# Side-chain swaps in a minibinder against a cupin domain-containing protein

The target was a cupin domain-containing protein from Pseudomonadota.

Target sequence: MSPKPLMNLDEVVFDDVEENGFYTSSRGQISDHIGARQLGYNLTVLPPGKAQCPFHNHHGEEEMFLILEGEGELRFGEQRYPLRRHDVIACPTGGPEVAHQIINTGTTTMRYLSLSTLMELEACEYPDSQKVLISSSIGGQRRLRKIFRAETDVDYYDREDLGKARE

Starting binder sequence: VSNADSRERSKQVKSAKKIAKERGGSITQKQASKLVREILRAFRSKGKSDEEANEAIREAVEEFVDDGISVDDIIDEYKQ

Here is the predicted structure of the unmutated complex.
Amino acid sequence: MSPKPLMNLDEVVFDDVEENGFYTSSRGQISDHIGARQLGYNLTVLPPGKAQCPFHNHHGEEEMFLILEGEGELRFGEQRYPLRRHDVIACPTGGPEVAHQIINTGTTTMRYLSLSTLMELEACEYPDSQKVLISSSIGGQRRLRKIFRAETDVDYYDREDLGKARE
Amino acid sequence: VSNADSRERSKQVKSAKKIAKERGGSITQKQASKLVREILRAFRSKGKSDEEANEAIREAVEEFVDDGISVDDIIDEYKQ
Repeated sequence: MSPKPLMNLDEVVFDDVEENGFYTSSRGQISDHIGARQLGYNLTVLPPGKAQCPFHNHHGEEEMFLILEGEGELRFGEQRYPLRRHDVIACPTGGPEVAHQIINTGTTTMRYLSLSTLMELEACEYPDSQKVLISSSIGGQRRLRKIFRAETDVDYYDREDLGKARE
Repeated sequence: VSNADSRERSKQVKSAKKIAKERGGSITQKQASKLVREILRAFRSKGKSDEEANEAIREAVEEFVDDGISVDDIIDEYKQ
């Protein structure tokens, strides 16, 4: 059966709750419940003083955010912008110059719609902590998830044992 | 939480609720979310795959429903 192609935001089920100090949020997935195929979107709720994720940039997923309620701050590249209800934010793919983070700097709950393109292959950078996340999926199945320090590198031929190739 | 991780957690929470119902019980959204989050974190910290963690999540939901073991006690077993 095809899913009903709509959901009221008041009926969103918050199926991803995070409690990790400053990184405290509730997210309710929407898109996969109503038949979206190339766009992923969720409702994100932040208590005062919290953020959903670290400062980051995407190489694959372009993002959009729509502030529904509350006040806060957007970090974007080297800049900071105040946020208020009905602000719309573009977060295109790119390097650290488009890295971003939404922070609830207000005294009340912040709610926003998060939207992204869906990518089976993604590289995400975290400039504050010098980390890279690599993620890939095949047919909706997650195959790879690794996070490593950005300065990590090895020679292309490191540990390439010729014996295995010649057996 | 990354978008990819958030989507995977959401998928596993949905699965946890389905498993609990199939076994004649229930698990709340908050209980399932905490169980999924903490087991994935524990397995990743030990270098284990998400597939291994997802199997452990299934078993954890079964213990929760069948044996009445609390979410916190189950999570503590995986943090050892």

All structures and binding effects described here were computed, and none was measured experimentally.

## S6R/V13I

In the first helix of the starting binder, which served as the initial parent, S6 hydrogen-bonded to target D16 and Q29, and V13 rested against target D15. The predicted effect of S6R/V13I was a loss in affinity, and the parent was kept. I13 found no steady partner, and the binder's N-terminus lost its contacts. R6 lay against target R27, suggesting charge repulsion, although neither swap was tested alone.

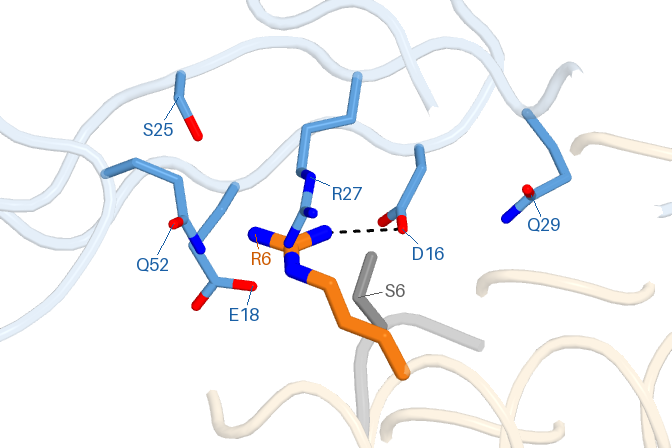
S6R near target D16, R27 and Q29, with the old side chain gray, the new one orange and target residues blue. Only one of the repeated predictions is pictured each time, with dashes for its possible hydrogen bonds; a bond that most other predictions lack is treated as absent in the text.

## V1I/E8Q

The binder's N-terminal V1 touched target E18 and hydrogen-bonded through its backbone to target Q52, while E8, in helix 1, only grazed target R142. With V1I/E8Q applied, predicted binding stayed flat, so the parent remained. I1 kept the backbone bonds, which need no particular side chain. Q8 hydrogen-bonded to R142, but binder D50 lost its salt bridge there, perhaps offsetting the gain.

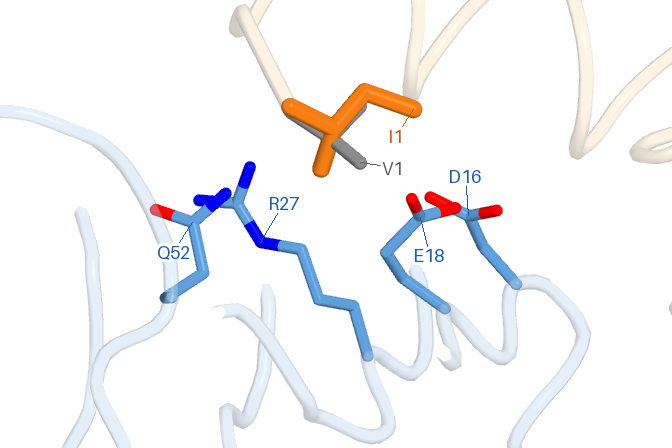
V1I near target E18 and Q52.

## E8N

E8N replaced the same peripheral glutamate with a shorter, neutral amide. Predicted recognition of the target about equaled the parent's, and the swap was not kept. N8 lay against target R142, and a negative charge here appeared dispensable.

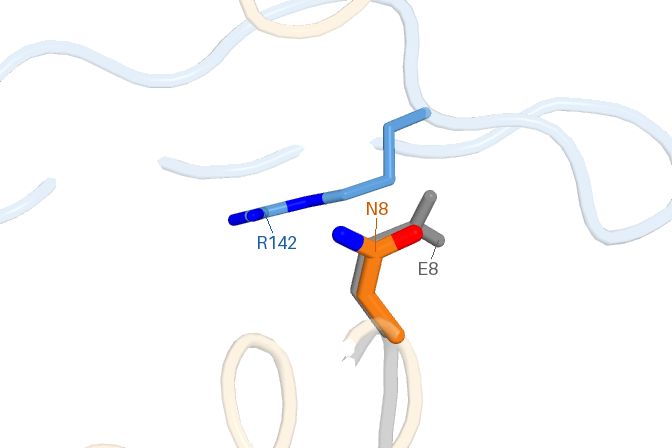
E8N beside target R142.

## D5K/S33Y

Binder D5, in helix 1, formed salt bridges with target R142 and R145, while S33, in helix 2, brushed target D15 and D16. When D5K/S33Y was modeled, the complex was strongly destabilized, and the variant was dropped. No reliable binding arrangement emerged. Lysine facing the arginines was a plausible cause, but the bulky tyrosine may also have interfered.

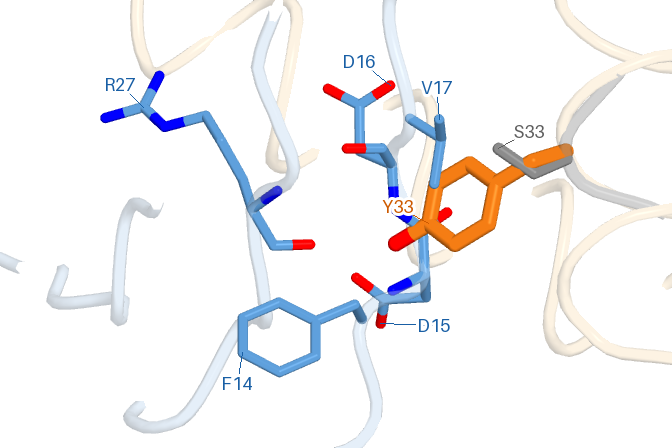
S33Y overlaid on the parent's pose, near target F14, D15 and D16.

## V1L/S10P

Binder V1 lay against target E18 and Q52, and S10, within helix 1, hydrogen-bonded to target D15 and touched target Q29. V1L/S10P brought a large predicted loss in affinity and was discarded. The binder could not be placed with confidence. Proline lacks the backbone NH that a helix needs, making it the likelier culprit, though leucine could not be cleared.

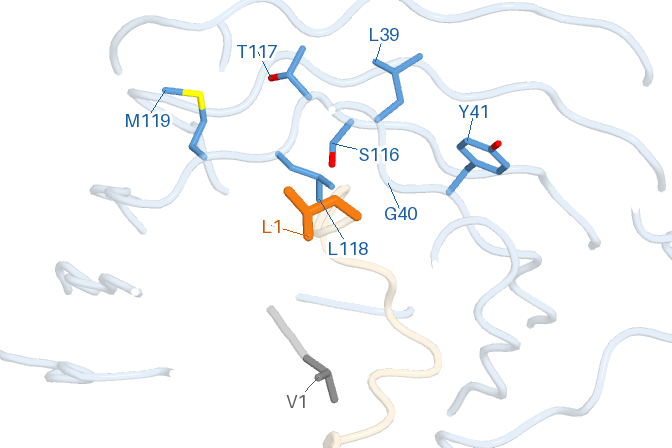
V1L overlaid on the parent's pose, with target L39, G40, Y41 and L118.

## E22K

Binder E22, in helix 1, had no lasting contact with the target. Binding was predicted to hold level with E22K, and the parent stood. The lysine also found no partner, so the charge reversal was probably too remote to matter.

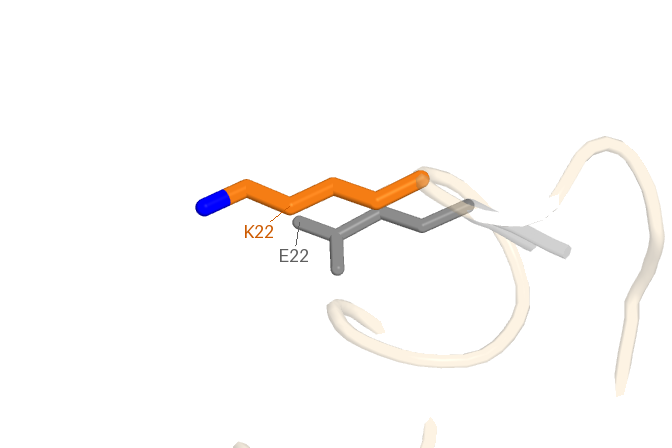
E22K, with no target residue near enough to be drawn.

## R41Q

Binder R41, in helix 2, formed a salt bridge with target E18. In the R41Q variant, computed recognition matched the parent's, and the swap was not adopted. Glutamine made no steady contact. The bridge may have been redundant, since binder R9 also paired with E18.

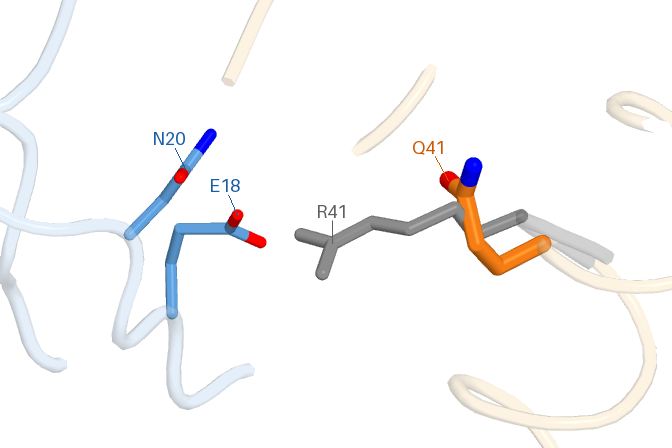
R41Q near target E18 and N20.

## D5N/R9A

In binder helix 1, D5 paired with target R142 and R145, and R9 with target D16 and E18. Modeling D5N/R9A greatly destabilized the complex, so the parent was retained. No dependable pose was found. Both swaps removed a complementary charge, and their effects could not be separated.

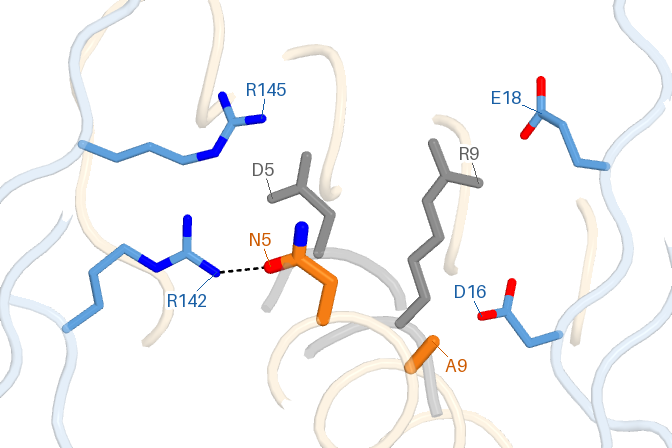
D5N/R9A with target D16, E18, R142 and R145.

## S10Q/R44E

Binder S10 contacted target D15 and Q29, while R44, in helix 2, sat close to the like charges of target R142 and R145. S10Q/R44E gave a predicted gain in affinity and became the new parent. The longer Q10 hydrogen-bonded to target D15, Q29 and N42, and E44 formed salt bridges with both arginines. Better polar reach and the replacement of repulsion by attraction could each have helped, but neither was isolated.

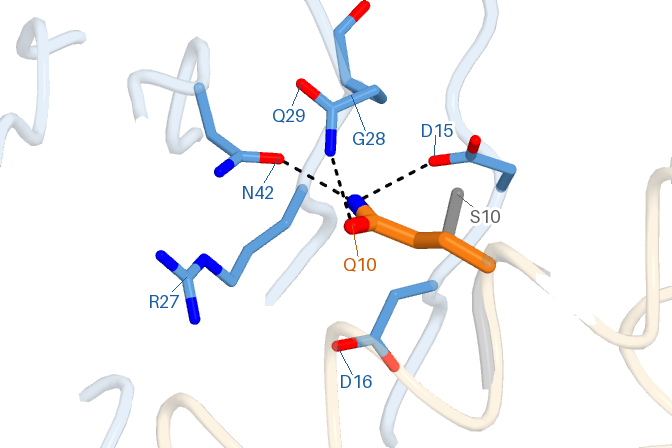
S10Q among target D15, Q29 and N42.

## E8D

Binder E8 still only skimmed target R142. With E8D introduced, predicted binding went down, and the swap was rejected. D8 gained a salt bridge to R142, while binder E44 lost its packing against target R145. The contacts did not clearly explain the decline, but an added salt bridge evidently guaranteed nothing.

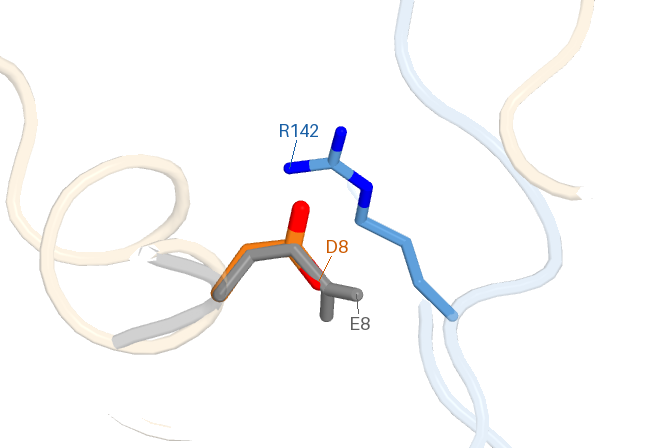
E8D beside target R142.

## V1F/R7Q

Binder V1 held the N-terminus against target Q52, while R7, in helix 1, formed a salt bridge with target E61 and a hydrogen bond with target S116. Predicted recognition by V1F/R7Q was far poorer than the parent's, and the variant was set aside. Its placement was uncertain. Loss of the arginine's charge, crowding by phenylalanine, or both may have been responsible.

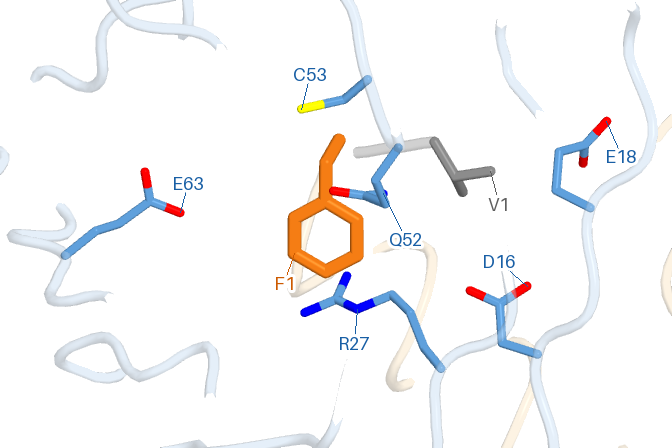
V1F overlaid on the parent's pose, near target E18, R27 and Q52.

## D5E

Binder D5 paired with target R142 and R145, and D5E lengthened it by a methylene while preserving its charge. The modeled complex was severely destabilized, so aspartate stayed. Again no trustworthy pose emerged. This lone swap suggested that the position required aspartate's geometry as well as its charge.

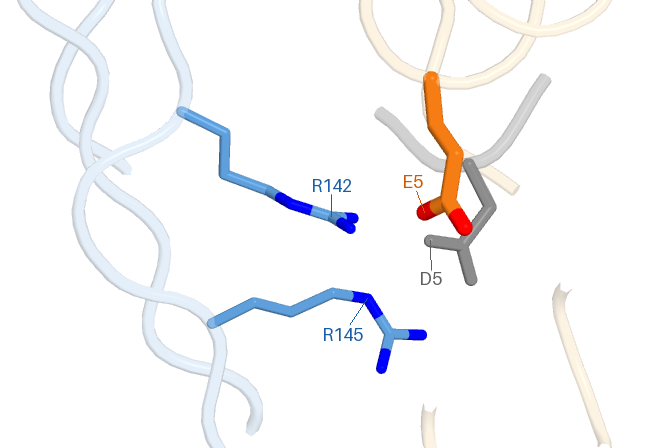
D5E with target R142 and R145.

## S33N

Binder S33 made only glancing contact with target F14 and D15. S33N was predicted to raise affinity and was carried forward as the parent. N33 hydrogen-bonded to the backbone of F14 and packed against D15. The amide probably reached a backbone partner that serine was too short to engage well.

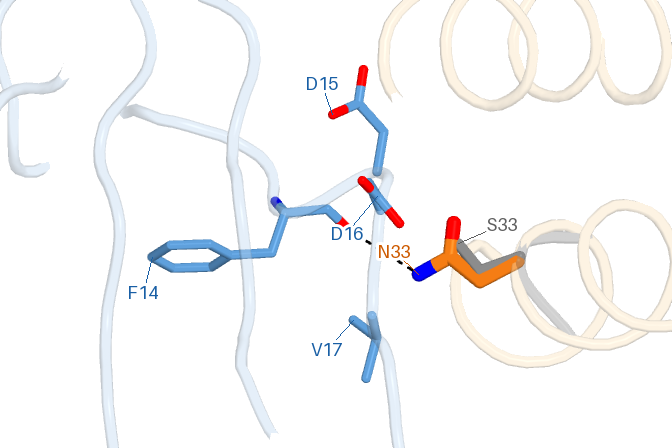
S33N beside target F14 and D15.

## A4E/V13Y

In binder helix 1, A4 lightly touched target S135 and R142, and V13 grazed target D15. With A4E/V13Y applied, predicted binding fell sharply, and the parent was kept. The binder shifted: E4 made a backbone hydrogen bond to target E61, Y13 bonded to target D16, and V1 lost its hold on target Q52. Either larger side chain might have been incompatible with the earlier pose.

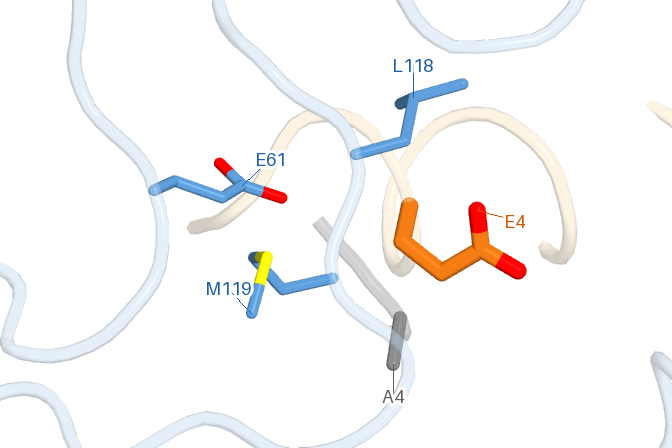
A4E near target E61, L118 and M119, with the old binder overlaid on the new pose.

## R7S/V13F

Binder R7 engaged target E61, S116 and L118, whereas V13 hardly touched target D15. In the R7S/V13F variant, computed recognition was much poorer, and neither swap was retained. The pose moved, with S7 bonding to target D32, F13 lying against target D16, and the V1 contacts gone. Both variants with an aromatic residue at position 13 had shifted, hinting at crowding, though losing R7 could also explain this result.

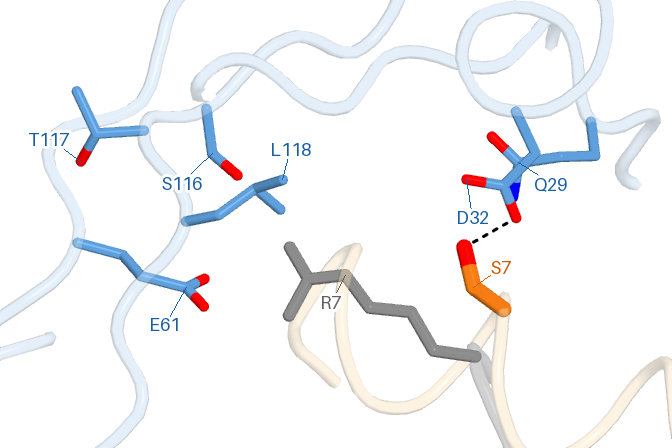
R7S with target D32, E61, S116 and L118.

## E8W

In the current parent, binder E8 rested against target R142. When E8W was modeled, the complex was greatly destabilized, and the swap was dropped. W8 packed against target Q141 and R142, but binder V1 lost contacts with target E18 and Q52, and binder R7 its bond to target S116. The large ring probably disturbed the seating of helix 1.

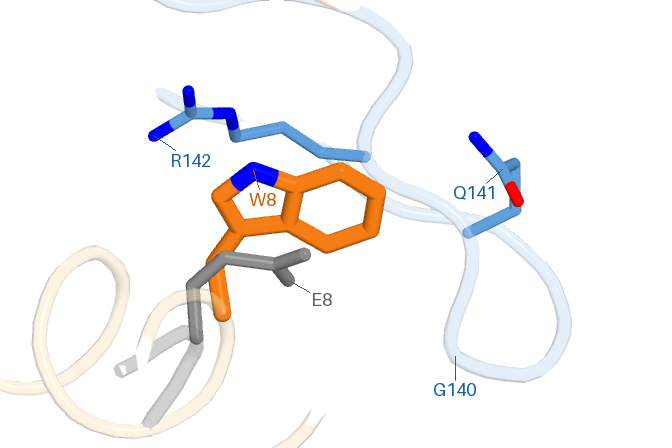
E8W near target G140, Q141 and R142.

## N33D

Binder N33 hydrogen-bonded to the backbone of target F14 and lay against target D15. N33D caused a large predicted loss in affinity, so asparagine was kept. D33 scarcely touched either residue, and binder Q10 lost its bond to target N42. Aspartate resembles asparagine in shape, but it lacks the amide's hydrogen-bond donor and was probably repelled by D15.

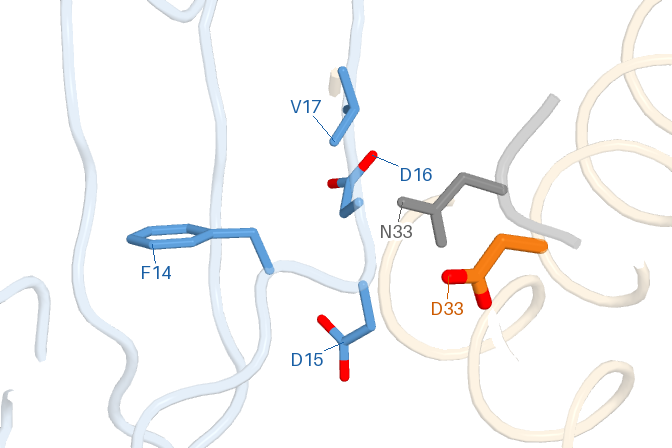
N33D beside target F14 and D15.

## K11R/E44F

Binder K11, in helix 1, hydrogen-bonded to target Q141, and E44 paired with target R142 and R145. Predicted binding dropped steeply with K11R/E44F, leaving the parent in place. R11 only brushed target G140, and F44 packed against R145 without the salt bridges. Losing the acid was a plausible cause, although K11R may have contributed.

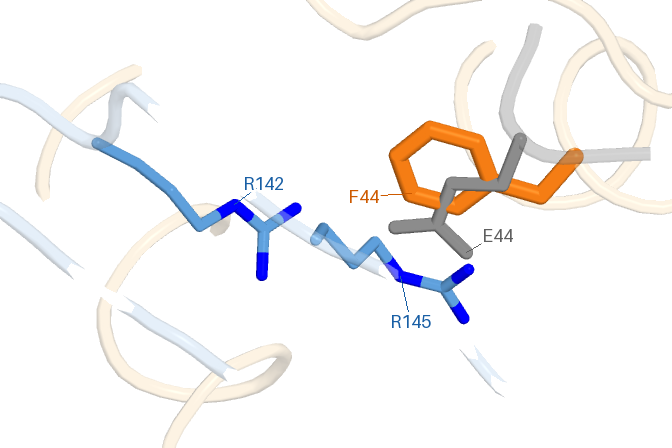
E44F with target R142 and R145.

## The final design

The best design carried S10Q/S33N/R44E and was predicted to bind far better than the starting binder, with a confidently modeled interface.

Final binder sequence: VSNADSRERQKQVKSAKKIAKERGGSITQKQANKLVREILRAFESKGKSDEEANEAIREAVEEFVDDGISVDDIIDEYKQ

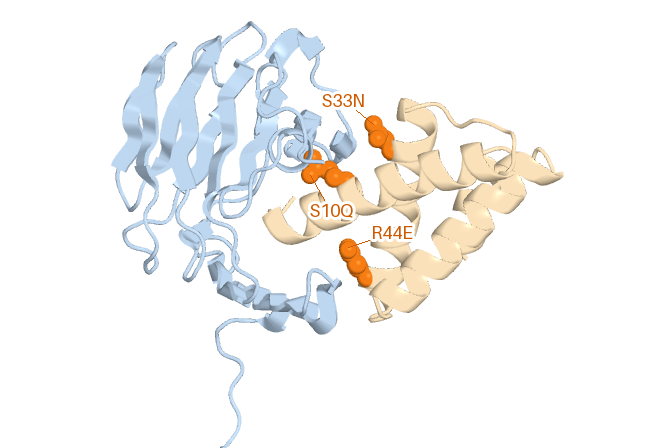
The final complex, with the target pale blue, the binder pale orange and the side chains changed from the start as orange spheres.

## What the predictions favored

The predictions favored a polar binder that matched the target's charged patches. Target R142 and R145 were best met by aspartate specifically at binder position 5, supported by E44 and D50. Binder R7 and R9 complemented target E61 and D16/E18, respectively, although neither was changed alone. Along the target's F14–D15 stretch, neutral amides were preferred: asparagine at binder position 33, the clearest single gain, and glutamine at 10, which was introduced together with E44. The favored designs also kept the binder's N-terminal backbone against target Q52.

Binder positions 22 and 41 tolerated the swaps tried, and position 8 accepted neutral amides. The clearest swaps to avoid were glutamate at 5, aspartate at 8 or 33, and tryptophan at 8. Paired swaps also cautioned against proline within helix 1, aromatic residues at 13, and positive charges facing the target's arginines.